Changing a minibinder against a Syntrophus lytic transglycosylase domain-containing protein

The starting design is a helical minibinder of 64 residues: MLLTSEEEERPMEMIVDIAMHMRKIVFRRLRSSSSSSSSEEERRRRRRKLNRKNFRKEYRRYFL

Its target is a lytic transglycosylase domain-containing protein from Syntrophus, possibly just one domain of it: MQHLKDKKADLGDRDLWIAADAIWRESQDRNVDYRLILALIEVESNYQHDVVSPDGSRGFMQLKPSTARVIAKKTDLSGNGPLNLFDPRVNIKIGVYFLSQLMTEFKTVRKALYAYNVGPHRAKRNIAKLPLHKDPQSPFTRRVMLAFQNNLSTLPAF

Folding the sequences together gives this model.
């Protein structure tokens, strides 16, 4: 008989500091605004490192294990051992790398966030089908953009 | 004293800002008691400022 854990656990002090350090370091390494990373984590997991969604997405940045494995091969995390997507440092490192790649491929933050949510292949197909003046419709993208705008007004530039 | 390098102070302050931001969001998720008075809001404001000094001390303990 398997016991399921409650996913409403609070973020402990140690995990808070590990996550804060990872957010800053990865933002610098990947040239991604840390205020965007904070907004994305807020919308994806509300800063709950141990959450699993019905589609199998895990942790702070809601990474699917299959996506994480592909991205980890492009980083120094592919070396030794399995990926623990509930570890804030591992999750944020892979997630920020993935976000940075999407920003490069899709050129704008809004399109990159859309691709983060629905996957890059579906995003390419759907964006290509849109009229020139229309953006993809996404409540996810709007919520992240609103949180990002708030962070831009309340948190210091780096 | 010359023990603090500029290299460590800049990353520390940014990491502290991030940690405080995350803590505020987590606290907002937790229920607080019903309506607070202006006196209670002043105490919360003072605790936040004191918490920044504590955040700096905790950073040093965890990372230095």
């Amino acid at each position: 008989m398997q016991h399921l854990k409650d996913k409403k656990a609070d973020l402990g002090d140690r995990d808070l500091w590990i996550a804060a350090d990872a957010i800053w370091r990865e933002s610098q390494d990947r040239n991604v605004d840390y205020r965007l990373i904070l907004a994305l984590i807020e919308v994806e997991s509300n800063y709950q490192h141990d959450v699993v969604s019905p589609d199998g997405s895990r942790g702070f940045m809601q990474l699917k294990p299959s996506t994480a494995r592909v991205i980890a091969k492009k980083t120094d995390l592919s070396g030794n051992g399995p990926l623990n997507l509930f570890d804030p440092r591992v999750n944020i490192k892979i997630g920020v790398y993935f976000l940075s790649q999407l920003m490069t491929e899709f050129k704008t933050v809004r399109k990159a966030l859309y691709a983060y949510n629905v996957g890059p292949h579906r995003a390419k197909r759907n964006i290509a089908k849109l009229p020139l003046h229309k953006d993809p419709q996404s409540p996810f993208t709007r919520r992240v953009m609103l949180a990002f705008q708030n962070n831009l007004s309340t948190l210091p530039a780096f | 004293m010359l023990l603090t390098s500029e290299e460590e102070e800049r990353p520390m302050e940014m990491i502290v800002d991030i940690a405080m931001h995350m803590r505020k969001i987590v606290f907002r998720r937790l229920r607080s008691s019903s309506s607070s008075s202006s006196s209670e809001e002043e105490r919360r404001r003072r605790r936040r400022k004191l918490n920044r000094k504590n955040f700096r001390k905790e950073y040093r303990r965890y990372f230095l």

Every structure and binding effect described here is computed rather than measured.

The binder's first helix lies along a mostly helical patch of the target. Binder Met14, Ile15 and Ile18 gather around target Trp24, while binder Met22 and Ile25 reach target Tyr47. Binder Arg23 forms a salt bridge, a pairing of opposite charges, with target Asp13. The binder's third helix brings Phe55, Glu58, Tyr59, Tyr62 and Phe63 against target Trp17, which the first helix also touches. Each variant is made from the best design so far and compared with it.

1. My read on Glu58Phe is a predicted loss in affinity. The binder's glutamate hydrogen-bonds to target Trp17, although it sits near the like charge of target Asp13. Phenylalanine rests against target Leu11 and Trp17 but cannot make that bond, which suggests the bond is worth more than the added nonpolar contact. Glu58 stays.

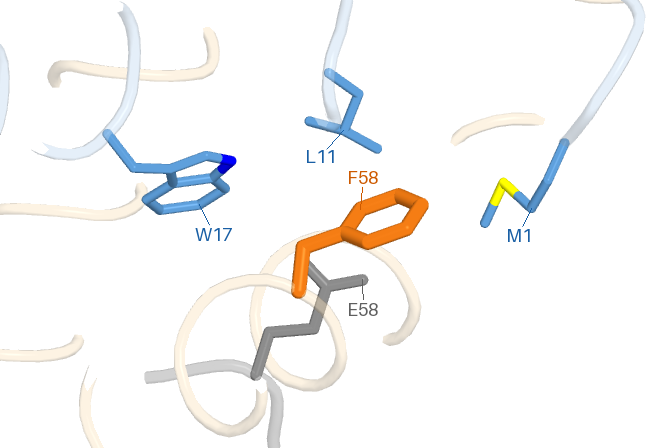
Close-up of Glu58Phe, with the old side chain in gray, the new one in orange, and target Met1, Leu11 and Trp17 in blue. In every panel, a dashed line is a polar contact in that particular model; the discussion ignores those that don't recur across predictions.

2. In terms of predicted binding, Phe55Met is an improvement over the best design so far. Both side chains lie against target Trp17, and the variant gains a salt bridge from Lys49, in the binder's second helix, to target Asp13. Flexible methionine may let the helices settle in a way the rigid ring does not. Met55 is carried forward.

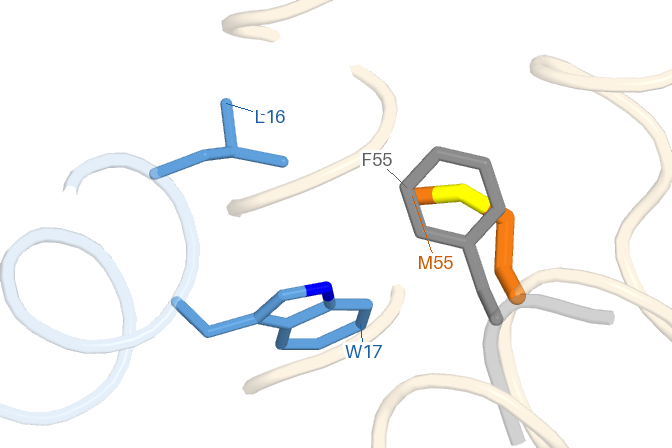
Close-up of Phe55Met with target Leu16 and Trp17.

3. Arg23Leu is predicted to bind more loosely than the best design so far. Leucine keeps this first-helix position in contact with target Leu16 but gives up the salt bridge to target Asp13. Binder Glu58 also loses its hydrogen bond to target Trp17. The charge probably helps anchor this region, and Arg23 stays.

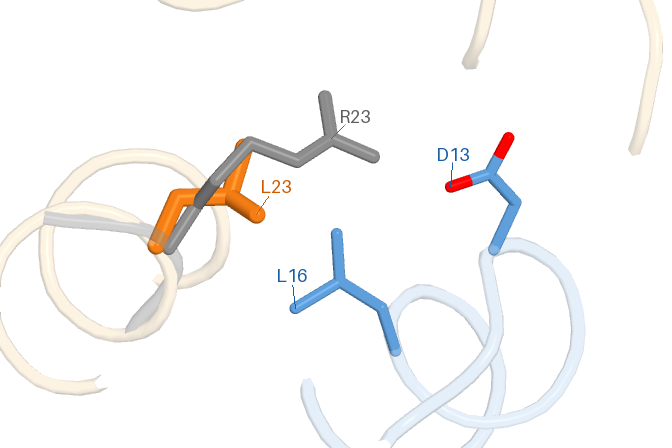
Close-up of Arg23Leu with target Asp13 and Leu16.

4. Grafting Tyr62Trp onto the best design so far leaves its modelled grip about the same. Either ring reaches from the third helix to target Asp13, Arg14 and Trp17, so the larger one finds no new partner. The change is not kept.

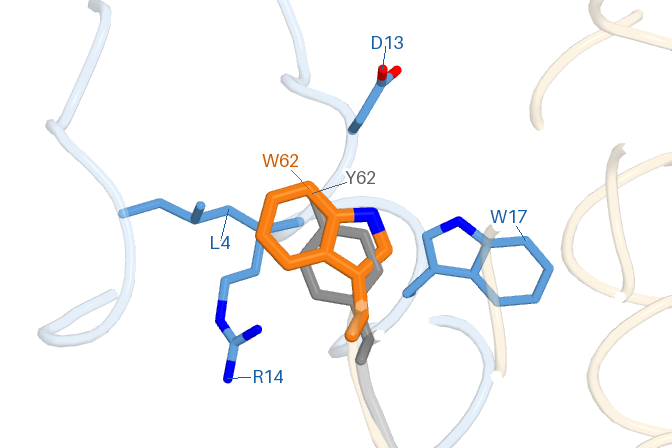
Close-up of Tyr62Trp with target Leu4, Asp13, Arg14 and Trp17.

5. I read Tyr59Ile as a large loss in predicted affinity. Tyrosine leans on target Trp17, whereas the shorter, branched isoleucine makes no consistent contact with the target. Elsewhere, binder Met22 gains target Leu38 and binder Arg29 trades target Gln48 for a hydrogen bond to Asn46, but binder Asp17 leaves target Pro156 and binder Lys49 loses its salt bridge. The ring's reach probably helps seat the whole binder. Tyr59 stays.

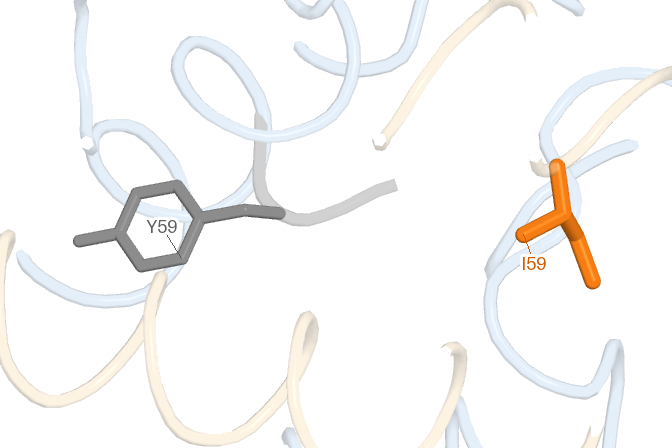
Close-up of Tyr59Ile, with the old binder laid onto the new pose and no target residues drawn.

6. For computed binding, Met14Gln is neither a gain nor a loss. This first-helix methionine touches target Trp24, Tyr34 and Pro156. Glutamine hydrogen-bonds to Trp24 and lies against it and target Phe158, while binder Ile18 trades target Leu38 for Phe158. The new polar bond may offset the lost nonpolar contact. Met14 is retained.

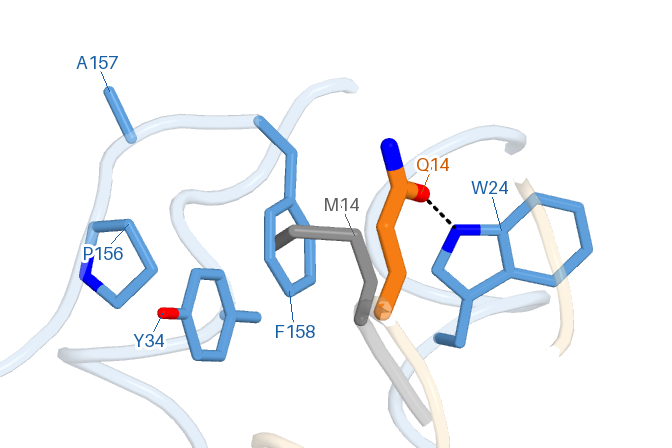
Close-up of Met14Gln with target Trp24, Tyr34, Pro156 and Phe158.

7. Ala19Gly is expected to bind far more loosely than the best design so far. Alanine's methyl group nestles against target Leu16 and Trp17, and glycine, with no side chain, only grazes that surface. Glycine also tends to destabilize helices, so poorer packing and a floppier first helix may both contribute. Ala19 stays.

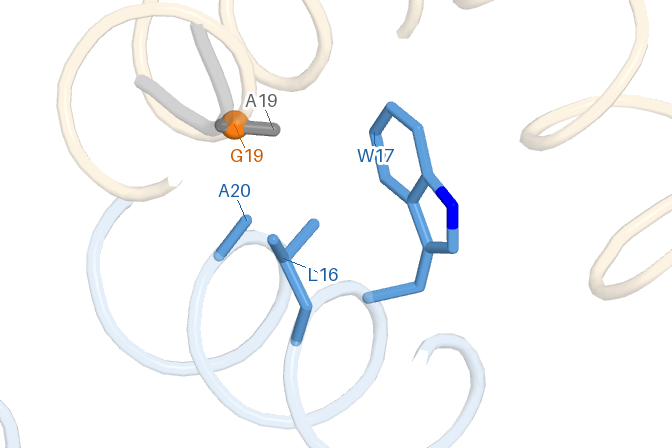
Close-up of Ala19Gly with target Leu16, Trp17 and Ala20.

8. Putting Tyr62Leu into the best design so far leaves its predicted grip essentially unchanged. Leucine lets go of target Asp13 and Arg14 but still covers Trp17. Taken with the tryptophan variant, this suggests that a sizeable hydrophobic group against Trp17 is enough here, aromatic or not. Tyr62 remains.

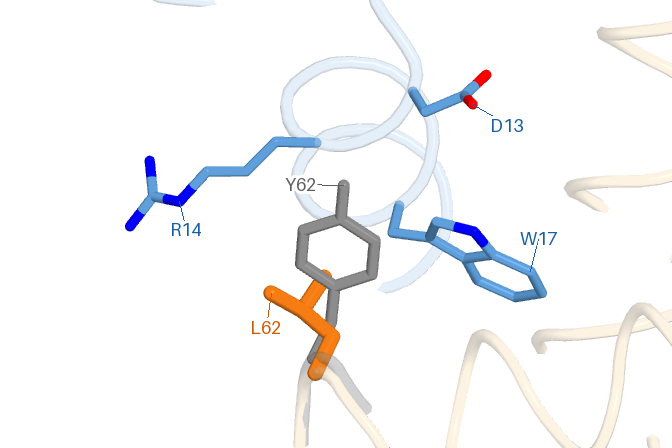
Close-up of Tyr62Leu with target Asp13, Arg14 and Trp17.

9. My read on Met22Asn is a large predicted loss in affinity. Methionine extends from the first helix to target Leu16, Ala20 and Tyr47, a largely nonpolar surface that would offer a short, polar amide little in return for shedding its water. That explanation is tentative, because the variant cannot be placed reliably on the target and its contacts are unknown. Met22 stays.

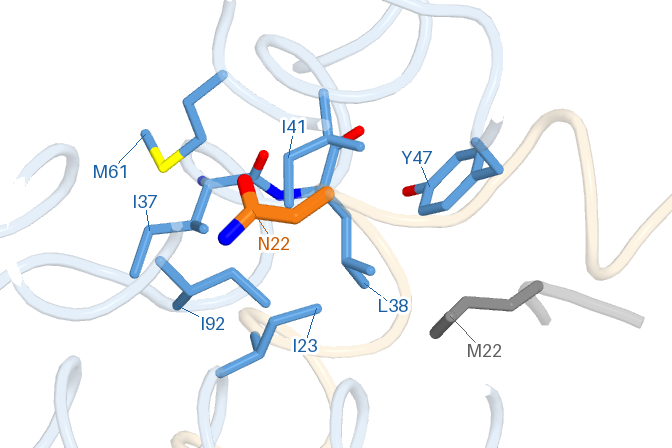
Close-up of Met22Asn, with the variant laid onto the earlier design's pose near target Ile23, Leu38, Ile41 and Tyr47.

10. In terms of modelled binding, Asp17Glu is a step backward. Both acidic side chains touch target Pro156 from the first helix, so the local contacts do not explain the result. The salt bridge between binder Lys49 and target Asp13 disappears, though how a slightly longer side chain would cause that is unclear. The binder keeps Asp17.

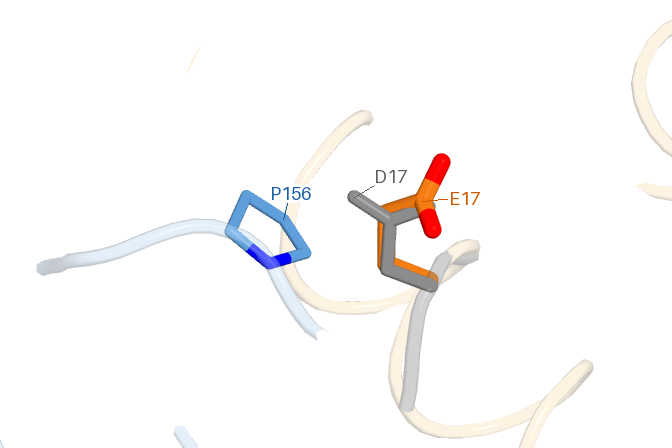
Close-up of Asp17Glu with target Pro156.

11. Pro11Lys is predicted to bind more tightly than the best design so far. Proline hardly reaches target Trp24, whereas lysine lies against it, despite the nearby positive charge of target Arg25. Binder Ile18 shifts from target Leu38 to Phe158, and binder Met14 loses target Tyr34 and Pro156. The gain may come from lysine's long, charged side chain, which suits an aromatic face, or from relieving the first helix of a proline. Lys11 is carried forward.

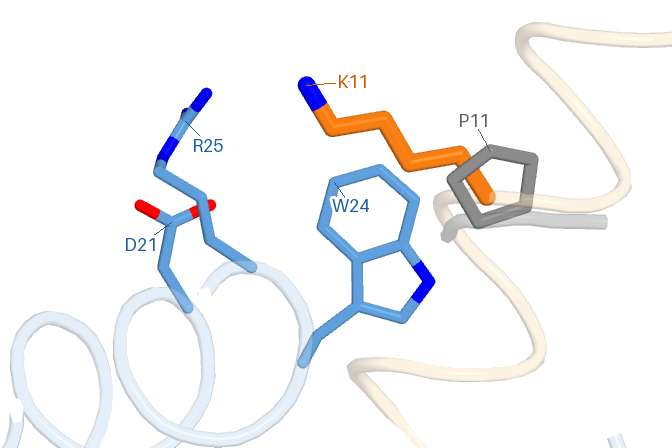
Close-up of Pro11Lys with target Asp21, Trp24 and Arg25.

12. Grafting Met55Arg onto the best design so far greatly loosens its computed grip. Arginine only brushes target Trp17, where methionine packs against it. Binder Lys49 and Tyr62 both lose target Asp13, although binder Met22 gains target Leu38. Since phenylalanine also packs here, the position seems to favor a nonpolar side chain. Met55 stays.

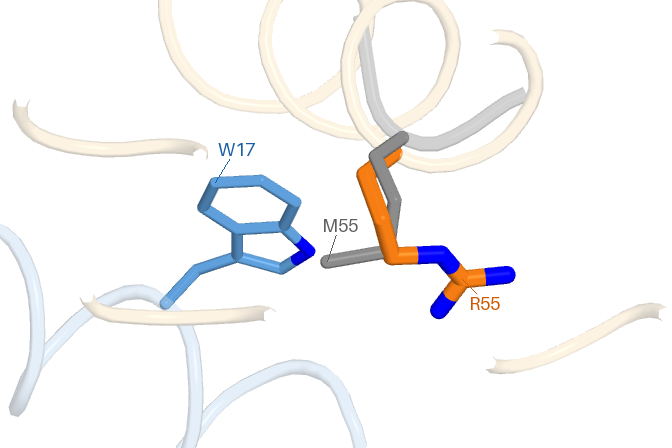
Close-up of Met55Arg with target Trp17.

13. I read Ile18Val as making no real difference to predicted affinity. Valine, one carbon smaller, loses target Trp24 but keeps target Ala20, Ile23, Tyr34 and Phe158. This first-helix position apparently tolerates a small trim when most of its hydrophobic contact survives. Ile18 is retained.

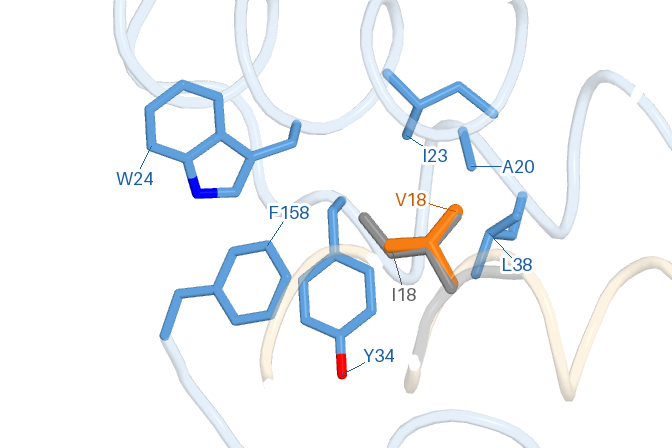
Close-up of Ile18Val with target Ala20, Ile23, Trp24, Tyr34 and Phe158.

14. For predicted binding, Ala19Met is neither a gain nor a loss. Alanine now touches only target Trp17, and methionine adds target Leu16. Binder Met22 gains target Leu38, but binder Arg23 loses Leu16 and binder Tyr62 loses target Asp13. Set beside the glycine variant, this suggests that having a side chain matters while extra bulk adds little. Ala19 remains.

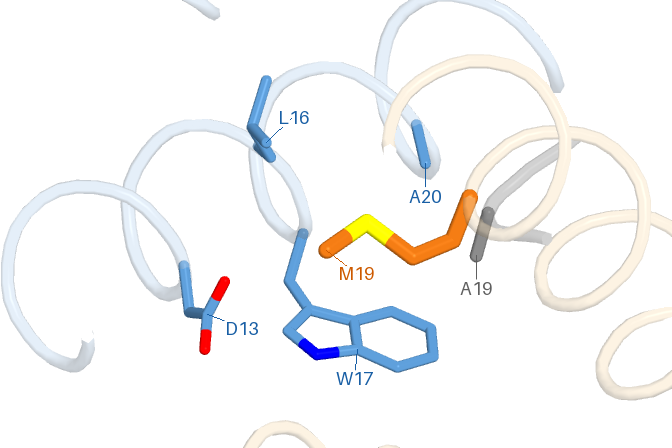
Close-up of Ala19Met with target Asp13, Leu16, Trp17 and Ala20.

15. His21Val is about level with the best design so far in modelled binding. Both side chains reach from the first helix to target Leu38 and Leu155, so histidine probably serves as packing surface that valine can also supply. The change is not kept.

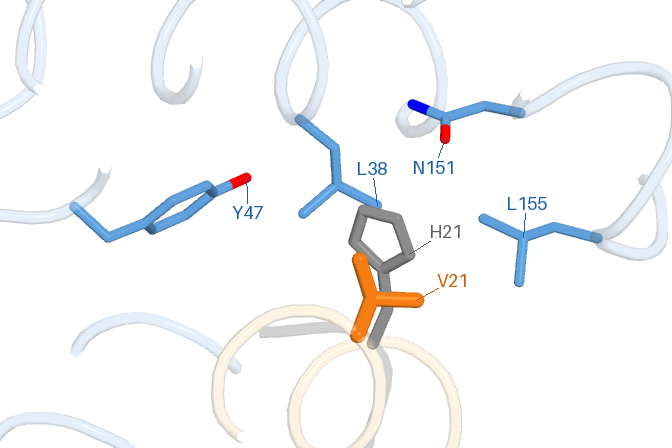
Close-up of His21Val with target Leu38, Tyr47, Asn151 and Leu155.

16. Putting Lys11Leu into the best design so far sharply loosens its predicted grip. Leucine removes the like charge beside target Arg25 but scarcely meets that residue or target Trp24. Binder Ile18 loses target Phe158, and binder Arg29 loses target Gln48 and its hydrogen bond to the backbone of target Asn46, while binder Val26 gains target Tyr47. Leucine suits helices well, so lysine's advantage probably owes more to its reach or charge than to the mere absence of proline. Lys11 stays.

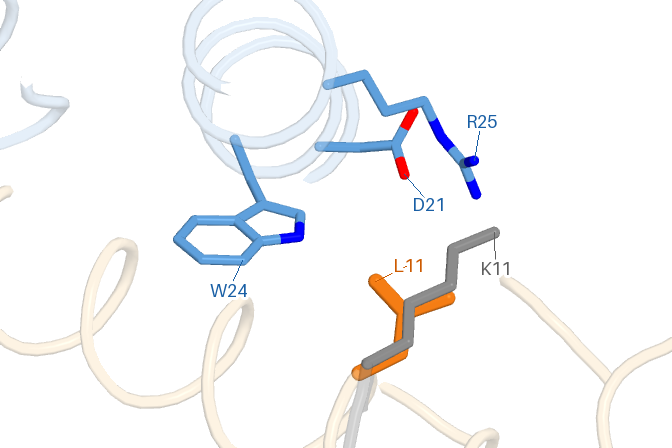
Close-up of Lys11Leu with target Asp21, Trp24 and Arg25.

17. My read on Arg23Leu, now tried alongside Met55 and Lys11, is again a predicted loss in affinity. Leucine keeps target Leu16 and adds Leu11, and binder Ala19 regains Leu16, but the salt bridge from this position to target Asp13 is gone. The extra nonpolar contact apparently cannot replace it, so Arg23 stays.

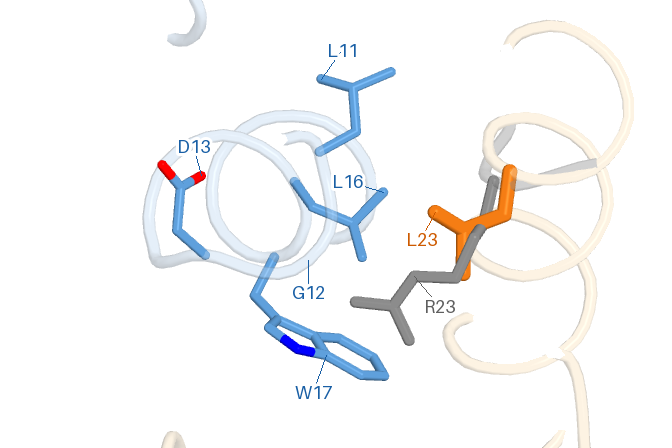
Close-up of Arg23Leu with target Leu11, Asp13, Leu16 and Trp17.

The best design overall carries Pro11Lys + Phe55Met and is predicted, with a confidently modelled interface, to bind far better than the start: MLLTSEEEERKMEMIVDIAMHMRKIVFRRLRSSSSSSSSEEERRRRRRKLNRKNMRKEYRRYFL

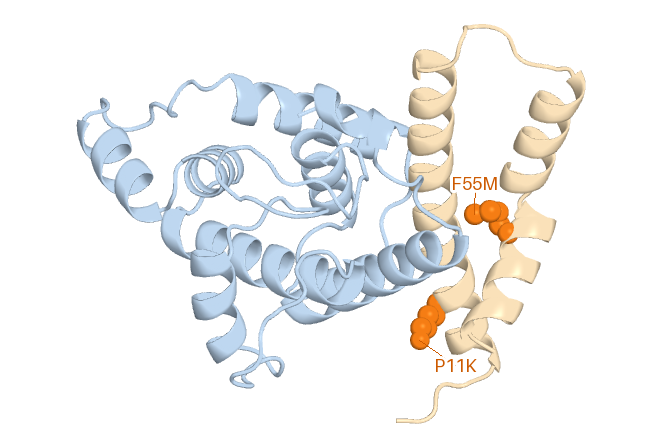
The whole final complex, with the target in pale blue, the binder in pale orange, and the side chains from Pro11Lys + Phe55Met as orange spheres.

The predictions favor a binder that surrounds target Trp17 from two helices. On the binder's third helix, that means methionine at 55, a hydrogen-bonding glutamate at 58 and tyrosine's long ring at 59, while 62 accepts tyrosine, tryptophan or leucine. On its first helix, position 19 needs a side chain, and alanine is enough.

Along the rest of that helix, the predictions favor lysine at 11 against target Trp24, a long nonpolar side chain at 22 against target Leu16, Ala20 and Tyr47, and arginine at 23 paired with target Asp13. Binder Lys49 pairs with the same aspartate, and losing that bridge accompanies several predicted setbacks, although Lys49 itself is never changed. There is more freedom at binder positions 14, 18 and 21, where glutamine, valine and valine respectively make little difference.

The changes to avoid, by these predictions, are those that withdraw packing from the two target tryptophans at binder positions 11, 19, 55 or 59, put a short polar side chain at 22, or trade the polar bonds at 23 and 58 for hydrophobic contact. Lengthening binder Asp17 to glutamate is also disfavored, for reasons the contacts leave open.